Q: The target is an HPt domain-containing protein from Rhodobacterales.

Target sequence: MEVPMLDRRQIERLRSDLGHAELKKIANLFAAEARETLATLSTERDPDHRDMHLHGLCGSARTLGLSSLAAACQRGESAAELGRRVEQSLAAFAALTRVR

Starting nanobody, numbered sequentially: QVQLVESGGGSVQPGGSLRLSCVVSGYTFIINAMGWFRQVPGKGLEWVSGISTRDDRTYYADSVKGRFTISQDNAKNTVYLQMNSLKPEDTAMYYCAAGWTLGRSPRRYSYWGKGTQVTVSS

This is the structural model for those sequences.
Amino acid sequence: MEVPMLDRRQIERLRSDLGHAELKKIANLFAAEARETLATLSTERDPDHRDMHLHGLCGSARTLGLSSLAAACQRGESAAELGRRVEQSLAAFAALTRVR
Amino acid sequence: QVQLVESGGGSVQPGGSLRLSCVVSGYTFIINAMGWFRQVPGKGLEWVSGISTRDDRTYYADSVKGRFTISQDNAKNTVYLQMNSLKPEDTAMYYCAAGWTLGRSPRRYSYWGKGTQVTVSS
Repeated sequence: MEVPMLDRRQIERLRSDLGHAELKKIANLFAAEARETLATLSTERDPDHRDMHLHGLCGSARTLGLSSLAAACQRGESAAELGRRVEQSLAAFAALTRVR
Repeated sequence: QVQLVESGGGSVQPGGSLRLSCVVSGYTFIINAMGWFRQVPGKGLEWVSGISTRDDRTYYADSVKGRFTISQDNAKNTVYLQMNSLKPEDTAMYYCAAGWTLGRSPRRYSYWGKGTQVTVSS
């Protein structure tokens, strides 16, 4: 039940593979796409389209090491709850990956 | 650098089948989504199918559901589109695309192939 907010090993792997600047670009891309996804979910009624959007968010969150957010997406938490988790997870990610 | 190369297009009669392949080179583990799009001259890009690369979950446009199957072979860095029961309206340039977050919008896909032509006619 309790999943860490961040998968530190995955994030360190990303940092090692991409470097700081590229990792920051990917985090910014994720933030924009996550917010767009959540906005779309607020008006989307087709179950298959909703599943695609949620699953997409889950996948990209997991790859970025946002473990708690990915788990919440998989559980099907509401768009409002996912919105809070996105912002919380991104803040934690930024704090963890800040240099100096 | 990620590169996508499509192949398998061609001409076929209505009712026929084709299998498109998309080989991904320069792979990076940040690609979570692959999709197929198509374009008929004079029209915009139409989303055809998408796959989540982490767990093979697949999605299809209504116009191709039941006839087309997207799949992947991670060992070969290849995504496939099996197209059965082809119709003249499936005639288009087919593009493979890769991106960070799965979606139906082309904006979700940062990497694109040059396309492969599929022509369905008598």

A: All structures and binding effects discussed here come from calculation, not measurement.

Q: What does Phe29→Leu/Tyr59→Leu do to the nanobody? Phe29, in CDR1, packs against target Leu14 and Asp17. Tyr59, in CDR2, hydrogen-bonds to target Asp51 and rests against it and Met52.

A: Predicted affinity falls sharply, so the starting design remains the reference. The variant cannot be placed reliably. Leucine cannot make tyrosine's hydrogen bond, but either substitution could be responsible.

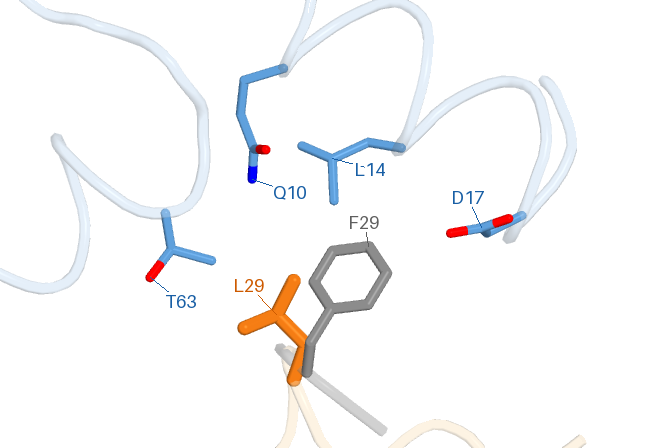
Phe29→Leu near target Leu14 and Asp17, with the old side chain gray, the new one orange and target residues blue. In every panel, a dashed line is a polar contact in that particular model; the text counts only contacts that most of the models share.

Q: What about Tyr59→Leu/Thr101→Gln? Thr101, in CDR3, hydrogen-bonds to target Glu33 and Ser60 and lies against Gly56.

A: The calculation strongly disfavors it and again finds no dependable pose. Tyr59→Leu is common to both variants, which casts suspicion on it without clearing glutamine.

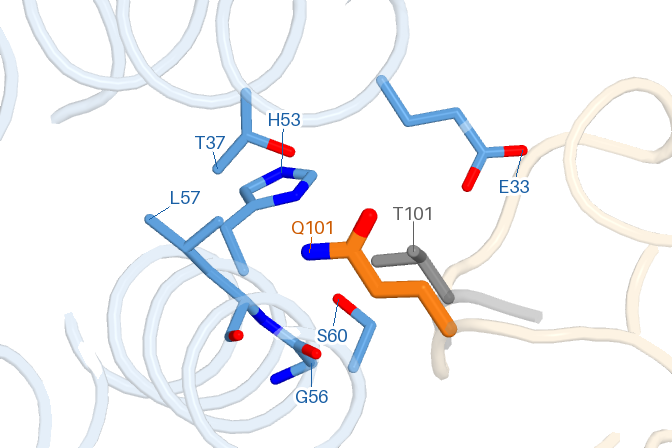
Thr101→Gln, laid onto the reference pose, near target Glu33, Gly56 and Ser60.

Q: And Ile30→Gln/Tyr59→Glu? Ile30, in CDR1, only grazes target Leu14, Leu18, Ile26 and Thr63.

A: Computed binding goes far down, with the placement uncertain. Glutamate would bring a negative charge beside target Asp51, a plausible penalty, though its effect is not separated from glutamine's.

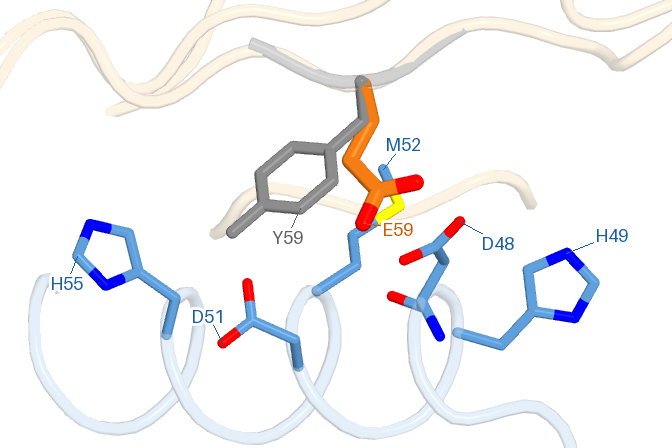
Tyr59→Glu, laid onto the reference pose, near target Asp51 and Met52.

Q: In CDR3, Leu102 leans on target Met52, which Gly103 just brushes. How does Leu102→Gln/Gly103→Leu fare?

A: It comes out far behind in the prediction, without a trustworthy pose. Making position 102 polar may weaken a hydrophobic contact, or leucine may crowd the space at 103.

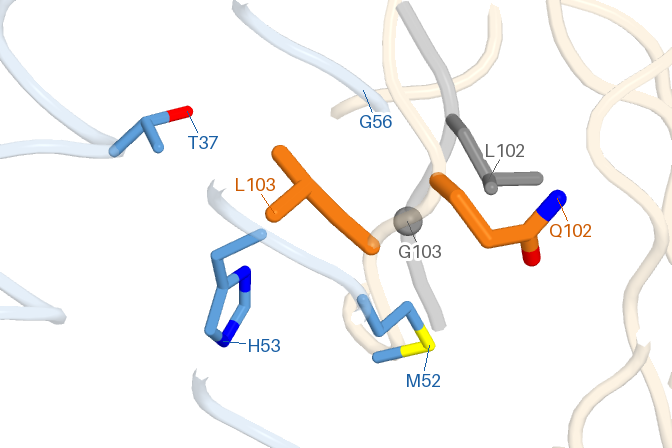
Leu102→Gln/Gly103→Leu near target Met52 and His53.

Q: What of Leu102→Trp/Arg104→Phe? Arg104, also in CDR3, forms a salt bridge with target Glu44 and packs against His49 and Met52.

A: This pair is predicted to impair binding. Trp102 touches target Met52 and Gly56, and Phe104 touches Met52 and His53. The salt bridge is gone, as are hydrogen bonds from binder Arg54 and Asp55. The aromatic packing probably does not repay those polar losses.

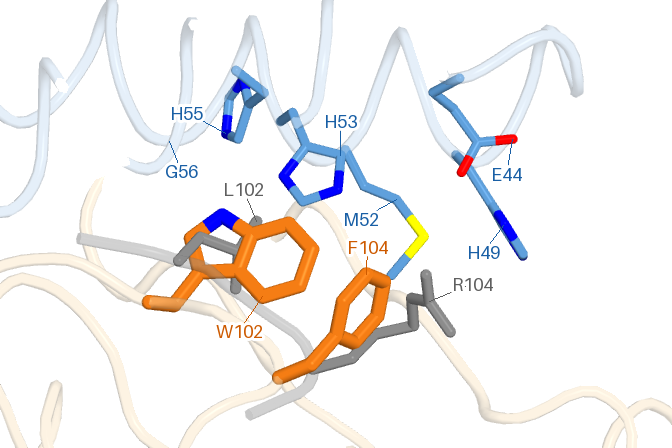
Leu102→Trp/Arg104→Phe near target Glu44, Met52, His53 and Gly56.

Q: How about Phe29→Met/Ile30→Ser, replacing the CDR1 residues beside target Leu14?

A: Predicted affinity rises, and this variant becomes the reference. Met29 keeps the packing on target Leu14 and Asp17 and adds a backbone hydrogen bond to Asp17, while Ser30 settles against Ile26. A flexible side chain with a smaller neighbor may let the loop sit better, but neither earns the credit alone.

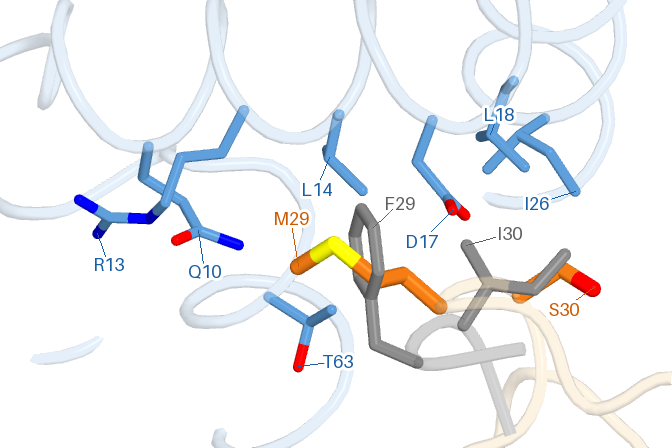
Phe29→Met/Ile30→Ser near target Leu14, Asp17 and Ile26.

Q: What happens with Thr101→Gly/Gly103→Ser? Thr101 still hydrogen-bonds to target Glu33 and Ser60, and Gly103 hardly reaches Met52.

A: The calculation favors it, so both substitutions join the reference. Gly101 has little contact, but the pose shifts. Ser103 hydrogen-bonds to target Glu36, binder Trp100 gains a hydrogen bond to Glu33, and Met29 trades Asp17 for Leu18. The new bonds may outweigh those surrendered.

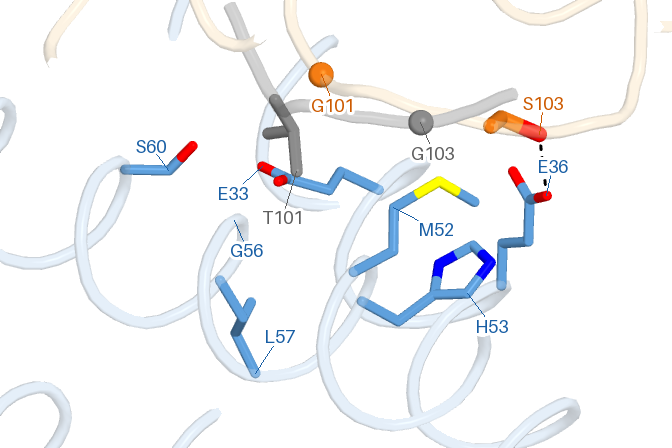
Thr101→Gly/Gly103→Ser near target Glu33, Glu36 and Ser60.

Q: Ser105, in CDR3, skims target Glu36. What does Ser105→Asn do?

A: Computed binding is essentially unchanged, and the reference keeps serine. Asparagine is just as peripheral, so this polar exchange probably has little to act on.

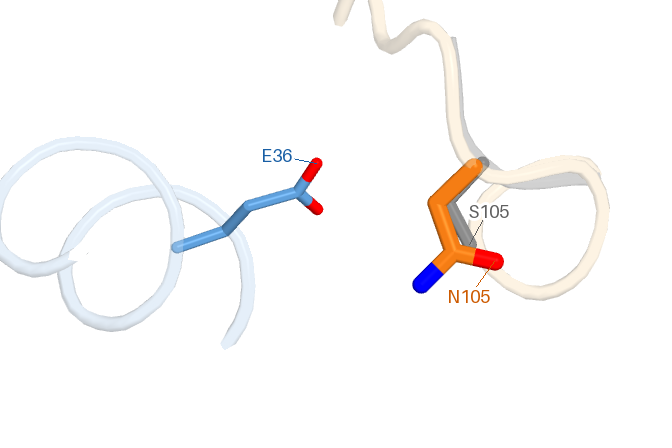
Ser105→Asn near target Glu36.

Q: And Ser52→Gly, at a CDR2 position with no lasting target contact?

A: It comes out ahead in the prediction and is carried forward. Glycine makes no steady contact either. Elsewhere, binder Asn32 gains a hydrogen bond to target Ser60, while Trp47 leaves Met52 and Arg54 leaves Gly59 and Thr63. The effect seems indirect, perhaps through loop adjustment; the contacts alone do not explain it.

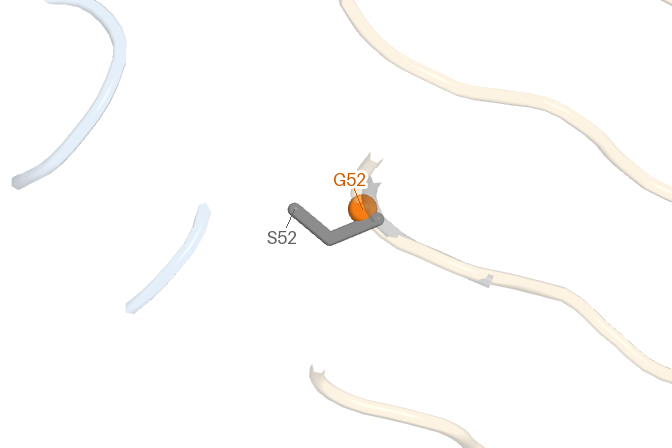
Ser52→Gly, with no target residue near enough to draw.

Q: Binder Met29 now packs against target Leu18 and Ile26. What about Met29→Leu?

A: Predicted affinity drops steeply. The leucine touches Leu18 but misses Ile26, and the bond from binder Asn32 to target Ser60 disappears. Leucine's shorter, branched shape may span this hydrophobic patch poorly.

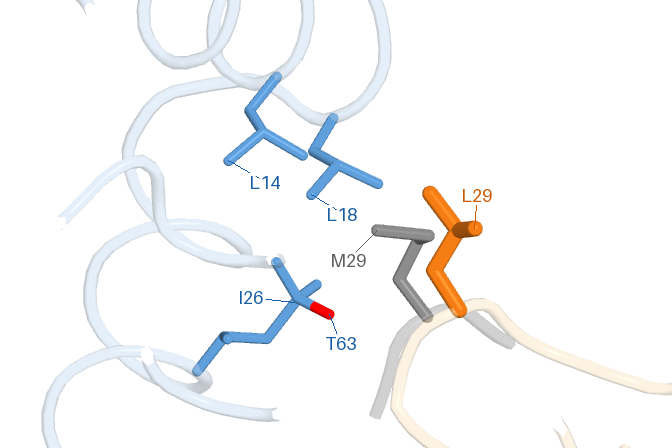
Met29→Leu near target Leu18 and Ile26.

Q: What does Tyr59→Met do, where tyrosine engages target Asp51 and Met52?

A: It is heavily disfavored by the calculation. Methionine retains only the Met52 contact, and salt bridges from binder Lys65 to target Asp48 and from Arg104 to Glu44 also vanish. Tyrosine's ring and hydroxyl likely anchor this region, consistent with the earlier leucine and glutamate variants.

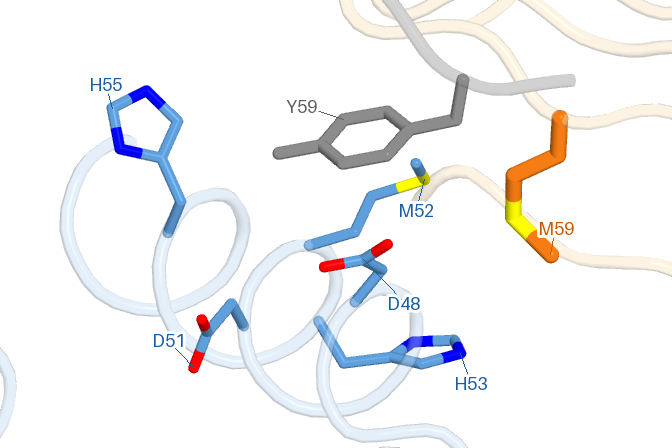
Tyr59→Met near target Asp48, Asp51 and Met52.

Q: And Met29→Phe, restoring the original residue at the patch around target Leu18 and Ile26?

A: The prediction is about level, so methionine stays. Phenylalanine reaches both and adds target Leu14 and Thr63, while binder Trp100 loses Phe30. Either side chain seems able to span the patch, and extra contacts need not mean a predicted gain.

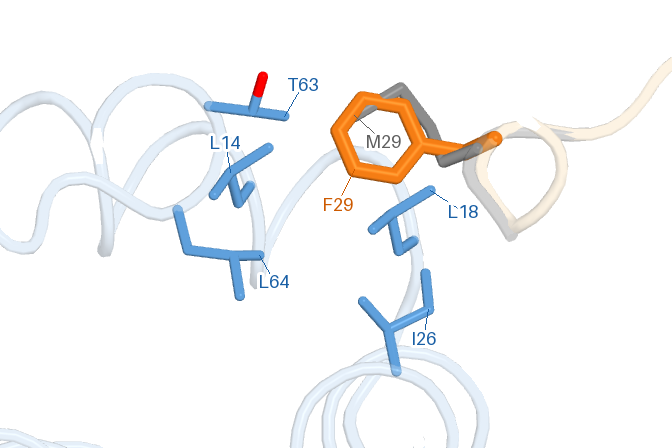
Met29→Phe near target Leu14, Leu18, Ile26 and Thr63.

Q: Binder Ser103 hydrogen-bonds to target Glu36. How does Ser103→Leu fare?

A: Computed binding goes down substantially. Leucine presses against target Glu33, Glu36 and His53. A nonpolar side chain beside two carboxylates probably hinders their hydration while offering no hydrogen bond in return.

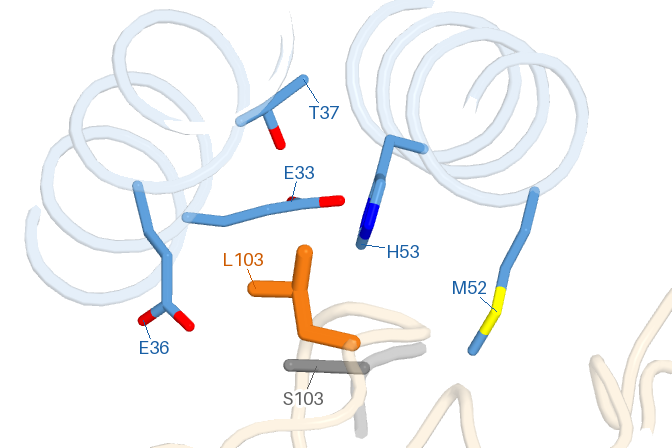
Ser103→Leu near target Glu33, Glu36 and His53.

Q: What about Tyr111→Pro, late in CDR3, where tyrosine makes only glancing contact with target Lys25?

A: It is predicted to impair binding severely. Proline has no steady target contact, and the pose moves: binder Met29 loses target Leu18, Asn32 switches from Ser60 to Thr63, and Trp100 loses target Leu29. Proline's backbone constraint may distort the base of the loop.

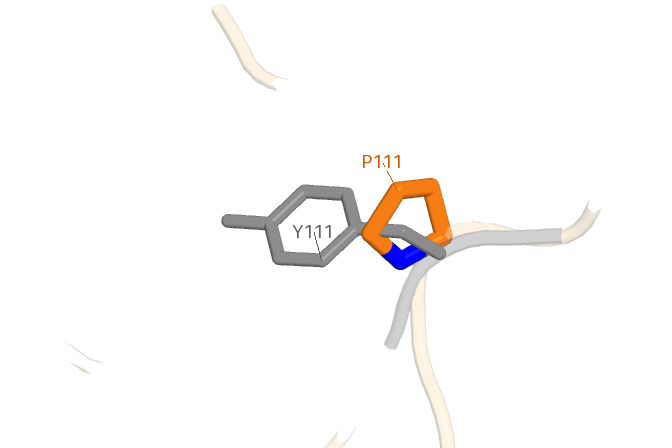
Tyr111→Pro, with the old binder laid onto the new pose and no target residue near enough to draw.

Q: What of Trp100→Leu/Leu102→Lys? Trp100, in CDR3, packs against target Ile26, Leu29, Phe30, Glu33, Ser60 and Leu64 and hydrogen-bonds to Glu33. Leu102 rests on Met52.

A: This variant lands well behind in the prediction. In a shifted pose, Leu100 keeps much of the packing and gains a backbone bond to target Ser60, but loses Leu29 and Glu33. Lys102 lies along Met52, His55 and Gly56, and binder Ser103 releases Glu36. Losing the broad, hydrogen-bonding indole is a likely cost, though lysine may contribute.

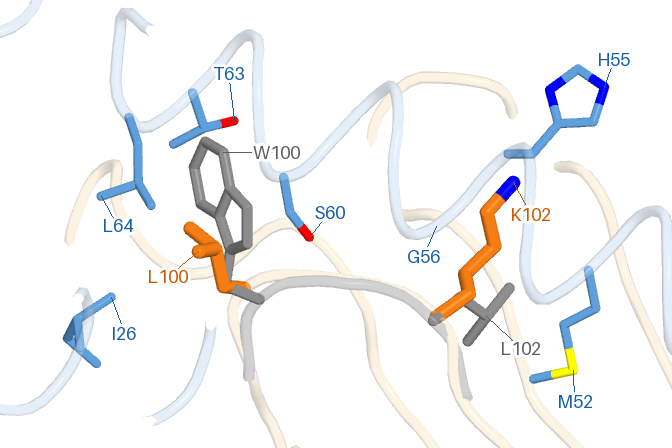
Trp100→Leu/Leu102→Lys near target Ile26, Met52 and Ser60, with the old binder laid onto the new pose.

Q: And Ser103→Gly, returning the partner of target Glu36 to its starting identity?

A: Predicted affinity falls a long way. Glycine only brushes target Met52 and His53, and binder Arg108 also loses its packing on Glu36. Since both removing and enlarging the side chain are costly, serine's hydroxyl probably matters in this reference.

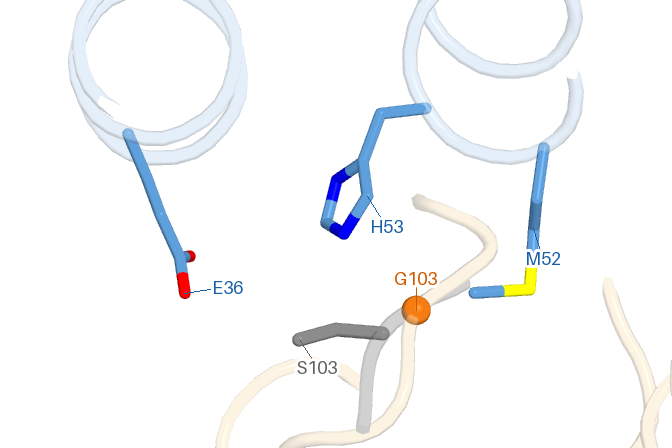
Ser103→Gly near target Glu36, Met52 and His53.

Q: How does Arg57→Phe/Ser103→Pro fare? Arg57, in CDR2, forms a salt bridge with target Asp51 and packs against His55, while Ser103 holds Glu36.

A: The calculation disfavors it by a wide margin. Phe57 keeps only His55, and Pro103 has no steady contact. Binder Tyr59 also loses its bond to target Asp51, and Leu102 leaves Met52. Both substitutions remove a partner for an acidic residue, so both may contribute.

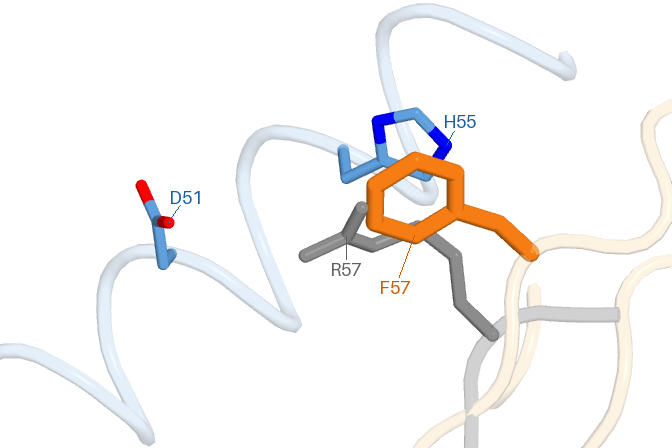
Arg57→Phe near target Asp51 and His55.

Q: Which design is best overall?

A: The one carrying Phe29→Met/Ile30→Ser/Ser52→Gly/Thr101→Gly/Gly103→Ser. Its predicted binding is far better than the starting design's, and its interface is modelled with confidence.

Final sequence: QVQLVESGGGSVQPGGSLRLSCVVSGYTMSINAMGWFRQVPGKGLEWVSGIGTRDDRTYYADSVKGRFTISQDNAKNTVYLQMNSLKPEDTAMYYCAAGWGLSRSPRRYSYWGKGTQVTVSS

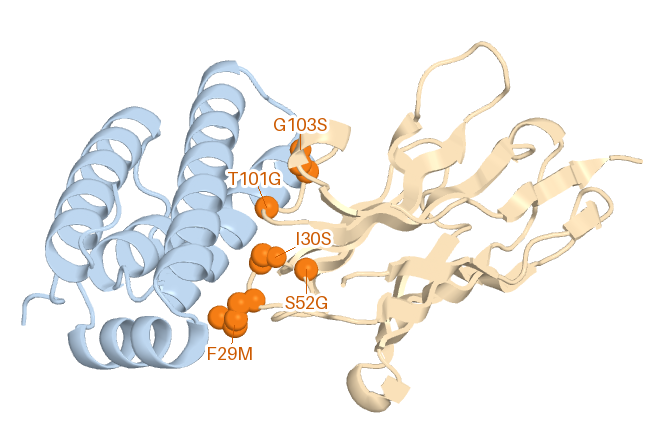
The final complex, with the target pale blue, the binder pale orange and side chains that differ from the start as orange spheres.

Q: What does this target want from a binder?

A: The predictions favor hydrophobic cover for its helical surface and polar partners for its acidic residues. Binder position 29 suits methionine or phenylalanine, reaching target Leu18 and Ile26. Trp100 covers the neighboring patch and bonds to Glu33, while Leu102 rests on Met52, although neither is changed alone.

The clearest polar preferences are Tyr59 for target Asp51 and Ser103 for Glu36. Around them, binder Arg57, Lys65, Arg104 and Arg108 form salt bridges with target Asp51, Asp48, Glu44 and Glu36, respectively. Glycine is favored at binder position 52, and small residues at 30 and 101 accompany gains in paired substitutions.

The predictions argue against leucine at 29, proline at 111, replacing Tyr59 or Ser103, and trading polar partners of the target's carboxylates for nonpolar bulk.